Target, a DUF2283 domain-containing protein from Alphaproteobacteria: MNHPVVKYDAEANAAYIRFSSARVEASQEVSPGVVLDYDAEGHIVGMGVLDARAHLPADVLTKAA

Starting nanobody, numbered sequentially rather than by an antibody scheme: QVQLVESGGGLVQAGGSLRLSCAASGSTSYIMYMGWYRQAPGKQRELVAAITRTGSTYYGDFVKGRFTISRGNAKNTVYLQMNSLSVEDTAVYYCAAVTVTPSGIISSYWGQGTQVTVSS

Here is the predicted structure of the unmutated complex.
């Protein structure tokens, strides 16, 4: 049911990929511009991507918009 | 909704320094990061610096070493310390906050912009 959902904000050039509706309890930057969000049990629930055009292929960002 | 209030811009001589400030208010718990963008006439808006909710920082390639983004004691306030300024840094600087809701909706909020002018 919950497919990964990609959302993109073109003005800020930032994206969020949501894996789960679970509440975010912690975050960690795993490489420059890429932040993982975790639930209380340590499962990855989302990923924030700064400078998105440098990190994600254009077809992913176009479909998200 | 997030409101952003910027301050600290102005006129400075080349080689000089400025410190920009931005305070966020409103629905700030969903802020994924805050940062600074700039836009010079005829140029595309570009990311200058960002700081995430965990305090990690990201800088545009042109900035490395000269500017520092930091967070104040009130975690919804960010600063941009700009050193070694040159005429190429002349632009309107915008504070921005990028939010992600629990449902995964991403949005950006922007300040009014503050002019930075570097004279030779």
């Amino acid at each position: 049911m919950n497919h990964p959902v990609v959302k993109y904000d073109a003005e800020a050039n930032a994206a969020y990929i949501r894996f789960s509706s679970a509440r975010v309890e912690a975050s960690q930057e795993v490489s420059p511009g890429v932040v993982l969000d975790y639930d209380a049990e340590g499962h990855i629930v989302g990923m924030g991507v700064l400078d998105a055009r440098a990190h994600l292929p254009a077809d992913v960002l176009t479909k998200a918009a | 909704q997030v409101q952003l209030v910027e301050s600290g811009g102005g006129l400075v001589q080349a080689g000089g320094s400025l410190r920009l400030s931005c305070a966020a208010s409103g629905s700030t718990s969903y802020i994924m990061y805050m940062g600074w963008y700039r836009q010079a006439p005829g140029k595309q808006r570009e990311l200058v610096a960002a700081i995430t909710r965990t305090g990690s920082t990201y800088y545009g390639d042109f900035v490395k070493g000269r500017f520092t983004i930091s967070r104040g004691n009130a975690k919804n306030t960010v600063y941009l310390q700009m050193n070694s300024l040159s005429v190429e840094d002349t632009a309107v600087y915008y504070c921005a906050a990028v939010t992600v809701t629990p449902s995964g909706i991403i949005s950006s909020y922007w300040g009014q912009g503050t002019q930075v002018t570097v004279s030779s």

All structures and binding outcomes here are computed predictions, not measurements.

## Candidate 1

The starting nanobody, the first reference, receives p.Tyr33Asp + p.Tyr58Phe + p.Val100Ile. Tyr33 (CDR1) touches target Ala14 and Leu50, and Val100 (CDR3) meets target Tyr16. Tyr58 (CDR2) lies against target Pro32, Gly33, Leu50 and Asp51, hydrogen bonding to the last. Calculations indicate that the mutations strongly disfavor complex formation. No reliable pose emerges, but placing a charge against nonpolar residues and removing a bonding hydroxyl may both contribute.

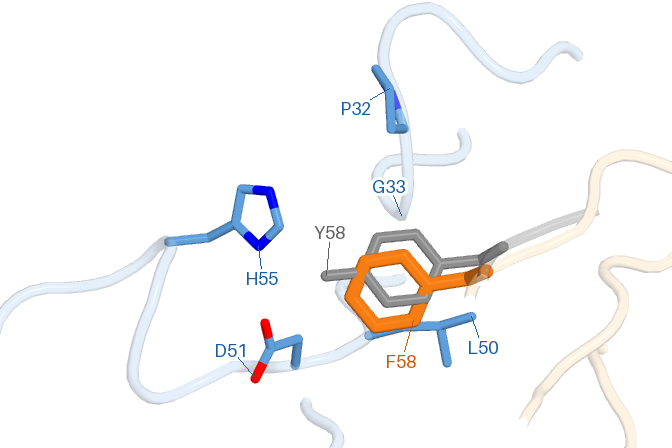
The p.Tyr58Phe site, with the old side chain gray, the new one orange, and target residues including Pro32 and Asp51 blue. The close-ups each come from a single predicted structure, whose polar contacts are dashed; the description keeps to bonds found in a majority of the models.

## Candidate 2

The CDR3 mutations are p.Val98Tyr + p.Val100Gly + p.Ser107Gly. Val98 grazes target Ala12 and Ala14, Val100 rests on target Tyr16, and Ser107 brushes target Asp9. In the modelled complex, the variant binds far less favorably than the reference. Its placement is uncertain, though tyrosine may crowd the interface while the glycines loosen the loop.

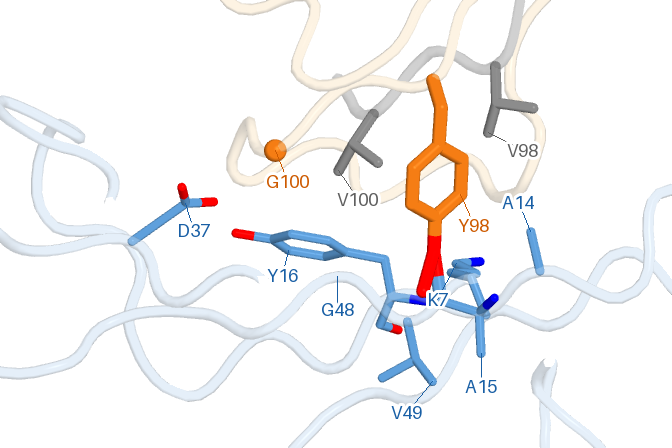
Mutations p.Val98Tyr + p.Val100Gly near target Ala14, Ala15 and Tyr16.

## Candidate 3

In CDR1, p.Tyr33Ala removes the ring touching target Ala14 and Leu50. Predicted binding improves greatly, and this becomes the reference. Ala33 still reaches target Leu50. Binder Thr52 and Val98 settle against target Val35 and Ala14 respectively, while binder Met32 eases off target Tyr16. The tyrosine may have hindered close seating, perhaps through its hydroxyl.

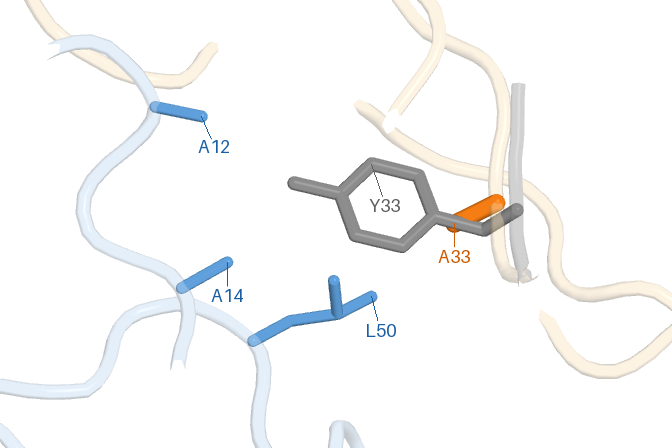
Mutation p.Tyr33Ala beside target Ala12, Ala14 and Leu50.

## Candidate 4

CDR2 takes p.Arg53Leu + p.Thr54Asp + p.Tyr58Val. Arg53 forms a salt bridge with target Asp37, Thr54 touches target Ser27, and Tyr58 covers target Pro32, Gly33, Asp51 and His55. By calculation, complex formation is strongly disfavored. Leu53 meets target Val35, and both it and Asp54 make backbone hydrogen bonds to target Glu29. However, the salt bridge disappears, Val58 has no stable partner, and Asp54 sets its negative charge beside that glutamate. Any of these could be costly.

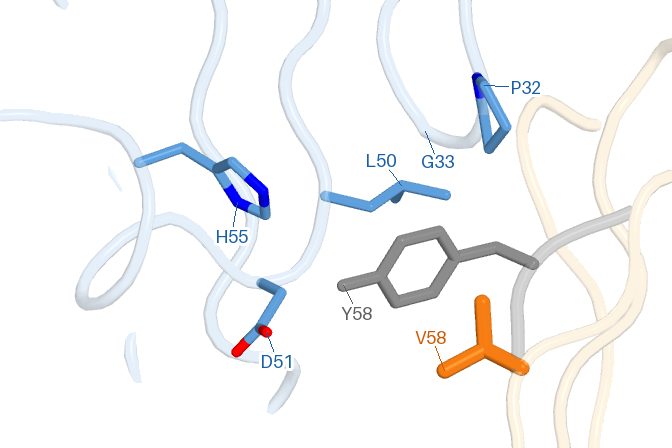
Mutation p.Tyr58Val with target Pro32, Gly33, Asp51 and His55.

## Candidate 5

In CDR3, p.Ile105Pro replaces a residue that only grazes target Lys7. The modelled variant binds less favorably than the reference. Pro105 makes no lasting contact, although binder Thr101 gains a backbone hydrogen bond to target Arg18. The contacts do not explain the decline; proline may constrain the loop awkwardly.

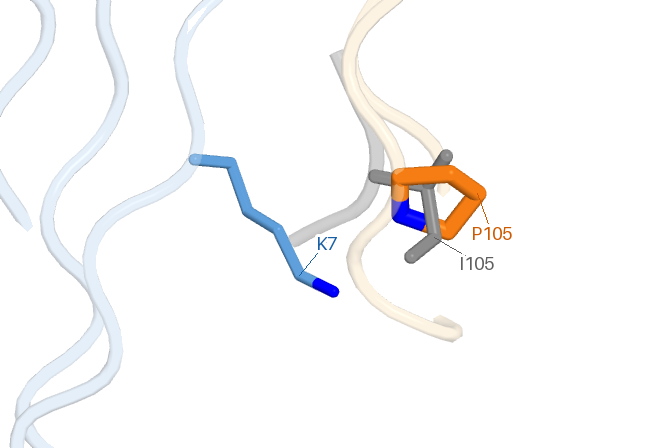
Mutation p.Ile105Pro near target Lys7.

## Candidate 6

In CDR1, p.Met32Phe replaces a side chain in faint contact with target Ala15, Tyr16, Gly48 and Leu50. Predicted binding improves, and the mutation joins the reference. Phe32 sits against target Val35, Gly48 and Leu50, suggesting that a rigid ring fills this hydrophobic patch better than flexible methionine. Binder Thr54 also reaches target Gln28, and binder Ser103 gains a backbone hydrogen bond to target Arg18.

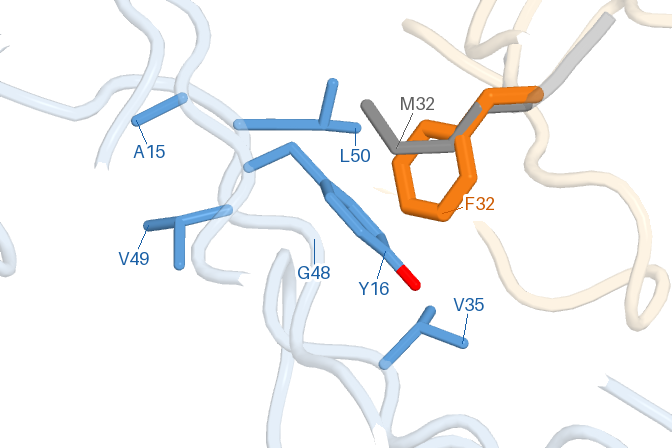
Mutation p.Met32Phe among target Val35, Gly48 and Leu50.

## Candidate 7

This candidate carries p.Phe32Gln + p.Thr54Gly + p.Gly104Arg. Phe32 occupies the hydrophobic patch, Thr54 touches target Ser27 and Gln28, and Gly104 (CDR3) skims target Lys7, Tyr16 and Arg18. Calculations show complex formation to be heavily disfavored. Gln32 disengages and Gly54 retains little contact. Arg104 hydrogen bonds to target Tyr16 and Ser20 but approaches the like charge of target Arg18. Lost packing and repulsion plausibly outweigh the new bonds.

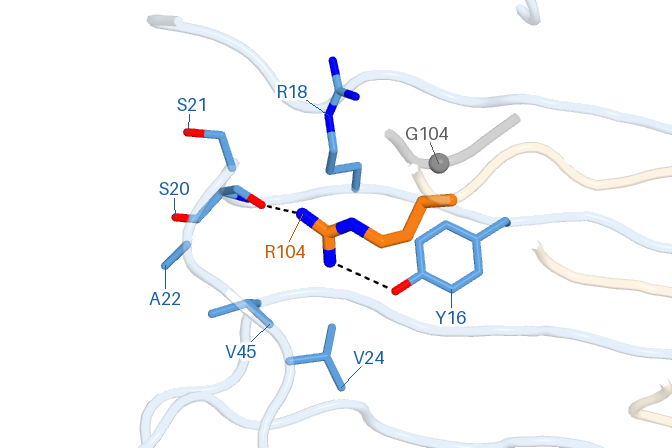
Mutation p.Gly104Arg with target Tyr16, Arg18, Ser20 and Val24.

## Candidate 8

Here the mutations are p.Thr54Arg + p.Tyr58Lys + p.Ser108Asn. Thr54 meets target Ser27 and Gln28, while Tyr58 and Ser108 (CDR3) hydrogen bond to target Asp51 and Asp9 respectively. The variant is modelled to bind much less favorably than the reference. Its pose is unreliable, so losing the ring and the serine hydroxyl is only a possible explanation.

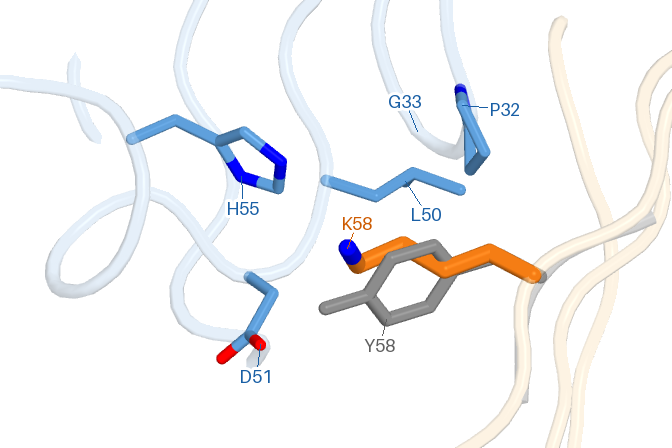
Mutation p.Tyr58Lys, laid onto the reference pose, near target Pro32 and Asp51.

## Candidate 9

This candidate combines p.Tyr58His + p.Val98Ile + p.Ser107Arg. Tyr58 spans target Pro32, Gly33, Asp51 and His55, Val98 touches target Ala14, and Ser107 brushes target Asp9. Predicted binding weakens. His58 keeps only target Gly33 and Asp51, without the hydrogen bond. Ile98 adds target Ala12, and Arg107 stays peripheral. Reduced coverage by the smaller ring is a likely cost.

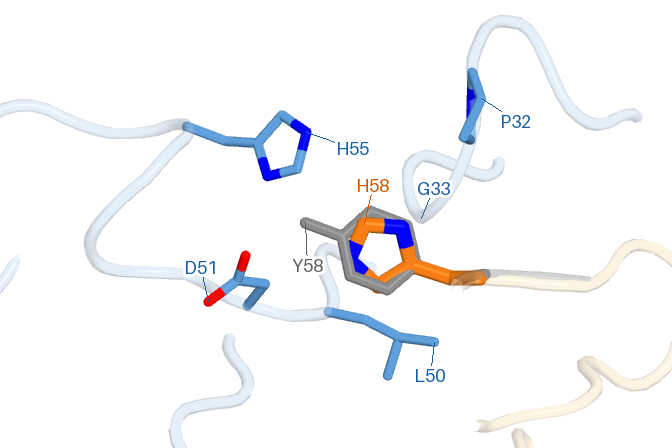
Mutation p.Tyr58His beside target Gly33 and Asp51.

## Candidate 10

Alone, p.Tyr58His replaces the same tyrosine, which hydrogen bonds to target Asp51. Calculations indicate that it strongly disfavors complex formation. His58 keeps that bond and touches target Pro32 and Gly33, but loses target His55, so tyrosine's size and reach appear to matter. The milder decline in candidate 9 suggests that its other mutations together partly compensate.

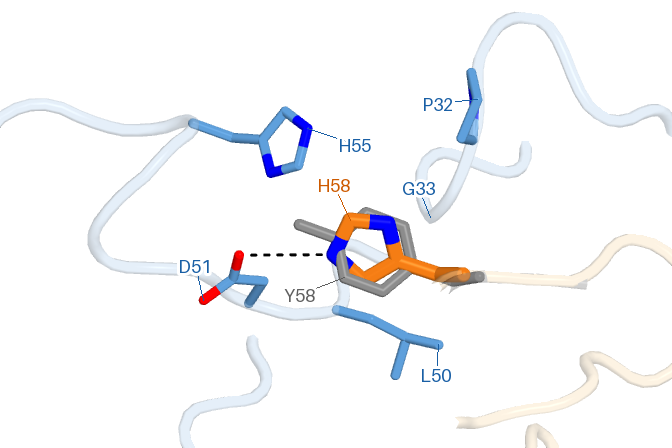
Mutation p.Tyr58His with target Pro32, Gly33, Asp51 and His55.

## Candidate 11

In CDR2, p.Thr52Pro alters a residue resting on target Val35. In the modelled complex, the variant binds about as favorably as the reference and is not carried forward. Pro52 keeps that contact and adds target Leu50, which binder Phe32 gives up. The gain and loss may cancel.

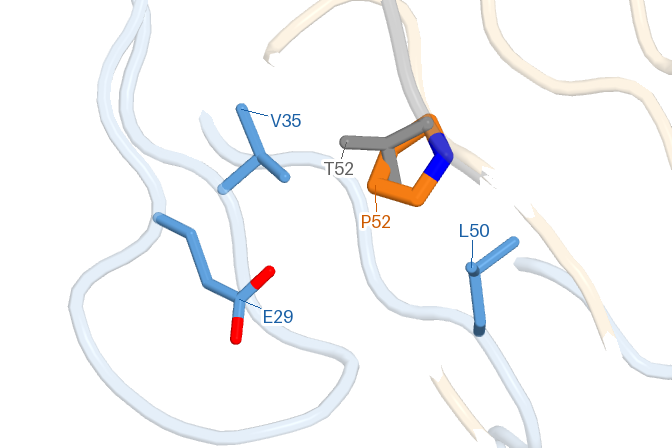
Mutation p.Thr52Pro near target Glu29, Val35 and Leu50.

## Candidate 12

The mutations are p.Arg53Lys + p.Val98Ala + p.Ser108Arg. Arg53 pairs with target Asp37, Val98 meets target Ala14, and Ser108 hydrogen bonds to target Asp9. Predicted binding weakens sharply, with no dependable pose. Despite its complementary charge, arginine may be too long to replace the serine, and alanine offers less packing than valine.

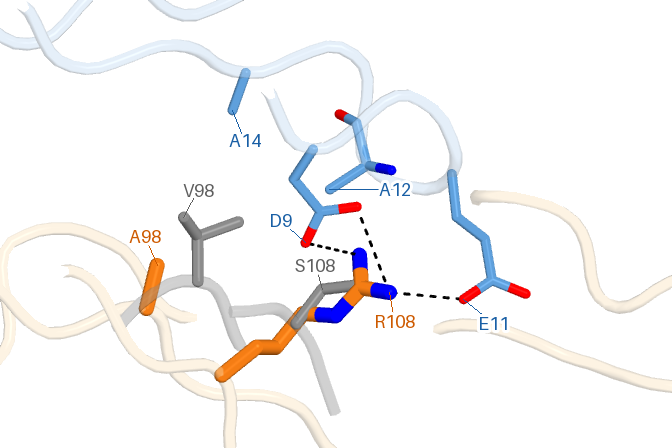
Mutations p.Val98Ala + p.Ser108Arg near target Asp9, Glu11, Ala12 and Ala14.

## Candidate 13

In CDR3, p.Ser103Thr changes a residue whose backbone hydrogen bonds to target Arg18. Calculations find it roughly neutral toward complex formation, and the reference stands. Thr103 preserves the bond, probably because a main-chain interaction is indifferent to an added methyl group.

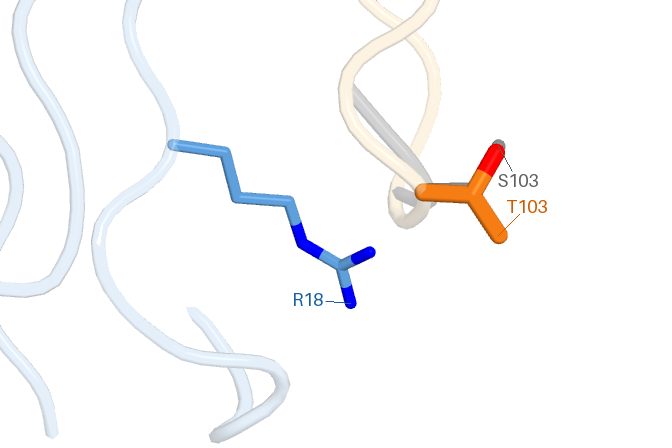
Mutation p.Ser103Thr beside target Arg18.

## Candidate 14

In CDR2, p.Thr54Ser trims a residue touching target Ser27 and Gln28. The modelled variant binds about as favorably as the reference, which is retained. Ser54 keeps both contacts, so the methyl group seems dispensable, although binder Phe32 slips off target Leu50.

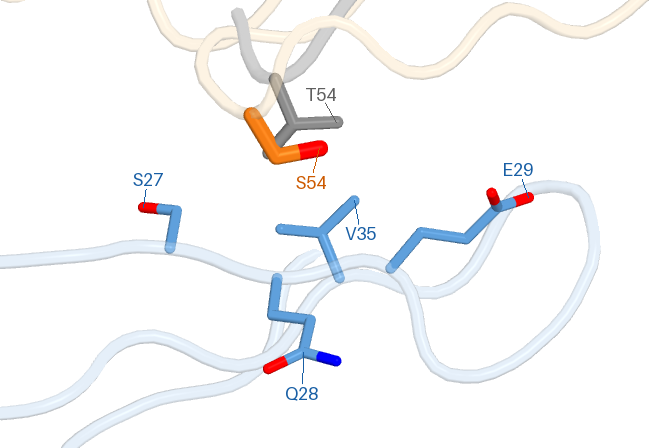
Mutation p.Thr54Ser beside target Ser27 and Gln28.

## Candidate 15

This candidate carries p.Phe32Trp + p.Ala33Phe + p.Ser56Ile. Phe32 touches target Val35, Gly48 and Leu50, Ala33 shares that leucine, and Ser56 (CDR2) hydrogen bonds to target Glu29. Predicted binding improves, and all three enter the reference.

Trp32 spans target Ala15, Tyr16, Gly48 and Leu50, while Phe33 covers target Ala14 and Leu50. Ile56 gives up the hydrogen bond and lies against target Glu29 and Val35. Binder Thr54 gains a hydrogen bond to target Ser27, and binder Arg53 loses its salt bridge. Broader hydrophobic burial probably helps, though no single mutation can be credited. A ring is evidently tolerated at binder position 33 in this setting, so bulk alone may not explain tyrosine's poorer showing.

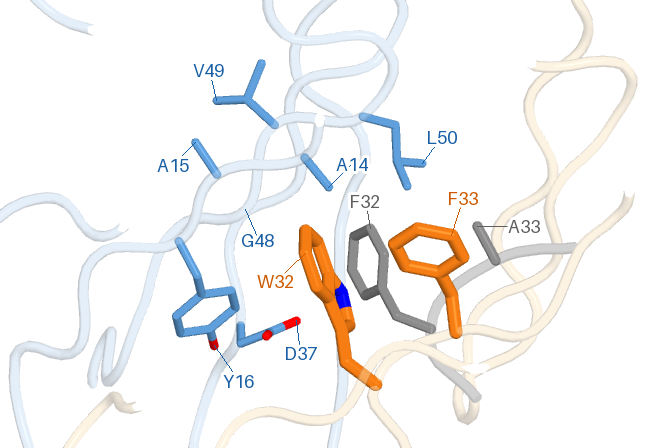
Mutations p.Phe32Trp + p.Ala33Phe among target Ala14, Tyr16, Gly48 and Leu50.

## Candidate 16

The mutations p.Ala50Ser + p.Gly104His + p.Ser107Val affect lightly engaged residues. Ala50 (CDR2) grazes target Leu50, Gly104 skims target Lys7 and Arg18, and Ser107 brushes target Asp9. By calculation, they strongly disfavor complex formation. His104 hydrogen bonds to target Arg18, while Ser50 and Val107 remain marginal. Binder Tyr58 loses a hydrogen bond to target His55, and packing on target Ala26 and Ser21 lapses, suggesting a disturbed overall fit.

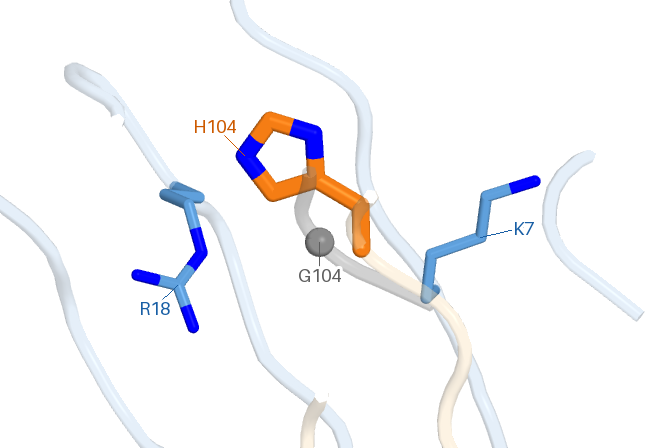
Mutation p.Gly104His near target Lys7 and Arg18.

## Candidate 17

In CDR2, p.Thr54His replaces a residue that touches target Ala26 and hydrogen bonds to target Ser27. Predicted binding holds steady, leaving the reference unchanged. His54 keeps that bond, reaches target Val24 and bonds to the backbone of target Glu25. The added interactions may only repay the cost of displacing water.

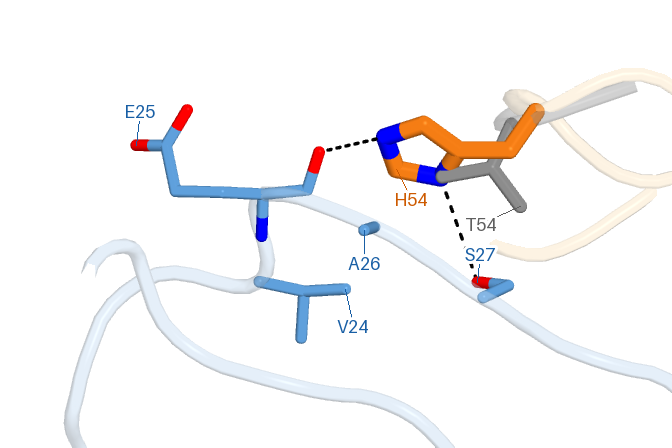
Mutation p.Thr54His along target Val24, Glu25, Ala26 and Ser27.

## Candidate 18

In CDR2, p.Arg53Trp replaces an arginine that now merely grazes target Val24. The modelled variant binds about as favorably as the reference and is not kept. Trp53 finds no stable partner, so its larger surface probably goes unused.

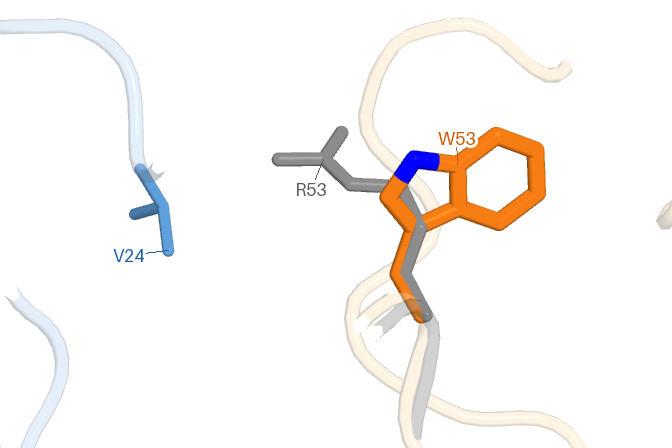
Mutation p.Arg53Trp near target Val24.

## Candidate 19

This candidate combines p.Arg53Asn + p.Tyr58Asn + p.Thr101Pro. Arg53 skims target Val24, Tyr58 hydrogen bonds to target Asp51 and His55, and the backbone of Thr101 (CDR3) bonds to target Arg18. Calculations indicate that the set disfavors complex formation. Asn53 is unengaged, Asn58 retains only target Leu50, and Pro101 loses its bond, although binder Val100 takes up a similar one. Losing the tyrosine is the likeliest cost.

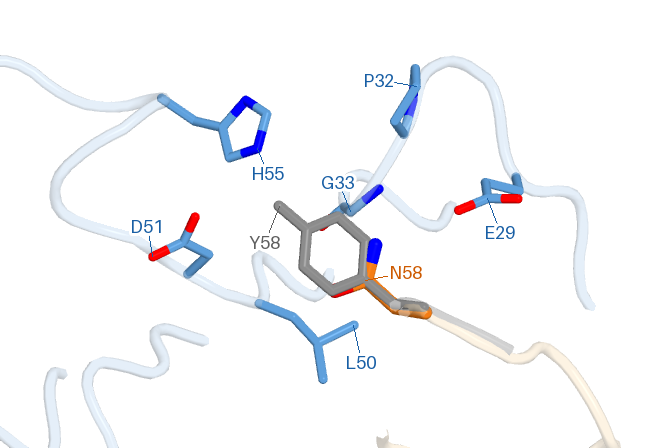
Mutation p.Tyr58Asn with target Pro32, Leu50, Asp51 and His55.

## What the predictions favor

The best design is candidate 15, predicted to bind far better than the start, from which it differs by p.Met32Trp + p.Tyr33Phe + p.Ser56Ile.

Its sequence: QVQLVESGGGLVQAGGSLRLSCAASGSTSYIWFMGWYRQAPGKQRELVAAITRTGITYYGDFVKGRFTISRGNAKNTVYLQMNSLSVEDTAVYYCAAVTVTPSGIISSYWGQGTQVTVSS

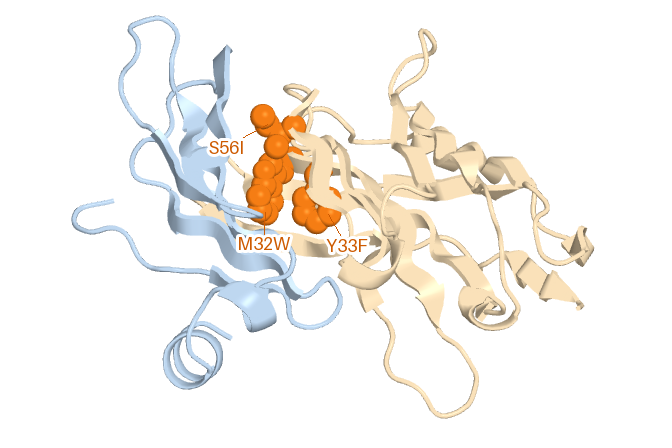
The final complex, with the target pale blue, the binder pale orange and side chains that differ from the start as orange spheres.

The predictions favor nonpolar coverage of the target's strands around Ala14, Tyr16, Val35, Gly48 and Leu50. On the binder, that means an aromatic residue at 32 and alanine or phenylalanine at 33, with Phe33 and Ile56 supported only together with Trp32. Binder Tyr58 is worth keeping for both ring and hydroxyl, since every candidate replacing it fares worse.

The rest of the confidently modelled interface uses hydrophobic binder Val100 on target Tyr16, and binder Ile106 across target Lys7 to Asp9, Ala14 and Ala15. Small, polar binder Ser108 hydrogen bonds to target Asp9, the CDR3 backbone to target Arg18, and framework Tyr37 and Trp110 to target Ala12 and Glu11 respectively.

Binder positions 52, 53, 54 and 103 tolerate the single mutations tried, without predicted gain. The predictions argue against proline at binder position 105. On the weaker evidence of combined mutations, they also disfavor strongly polar residues at 32 or 33, larger ones at 104 or 108, and like charges beside target Glu29 or Arg18.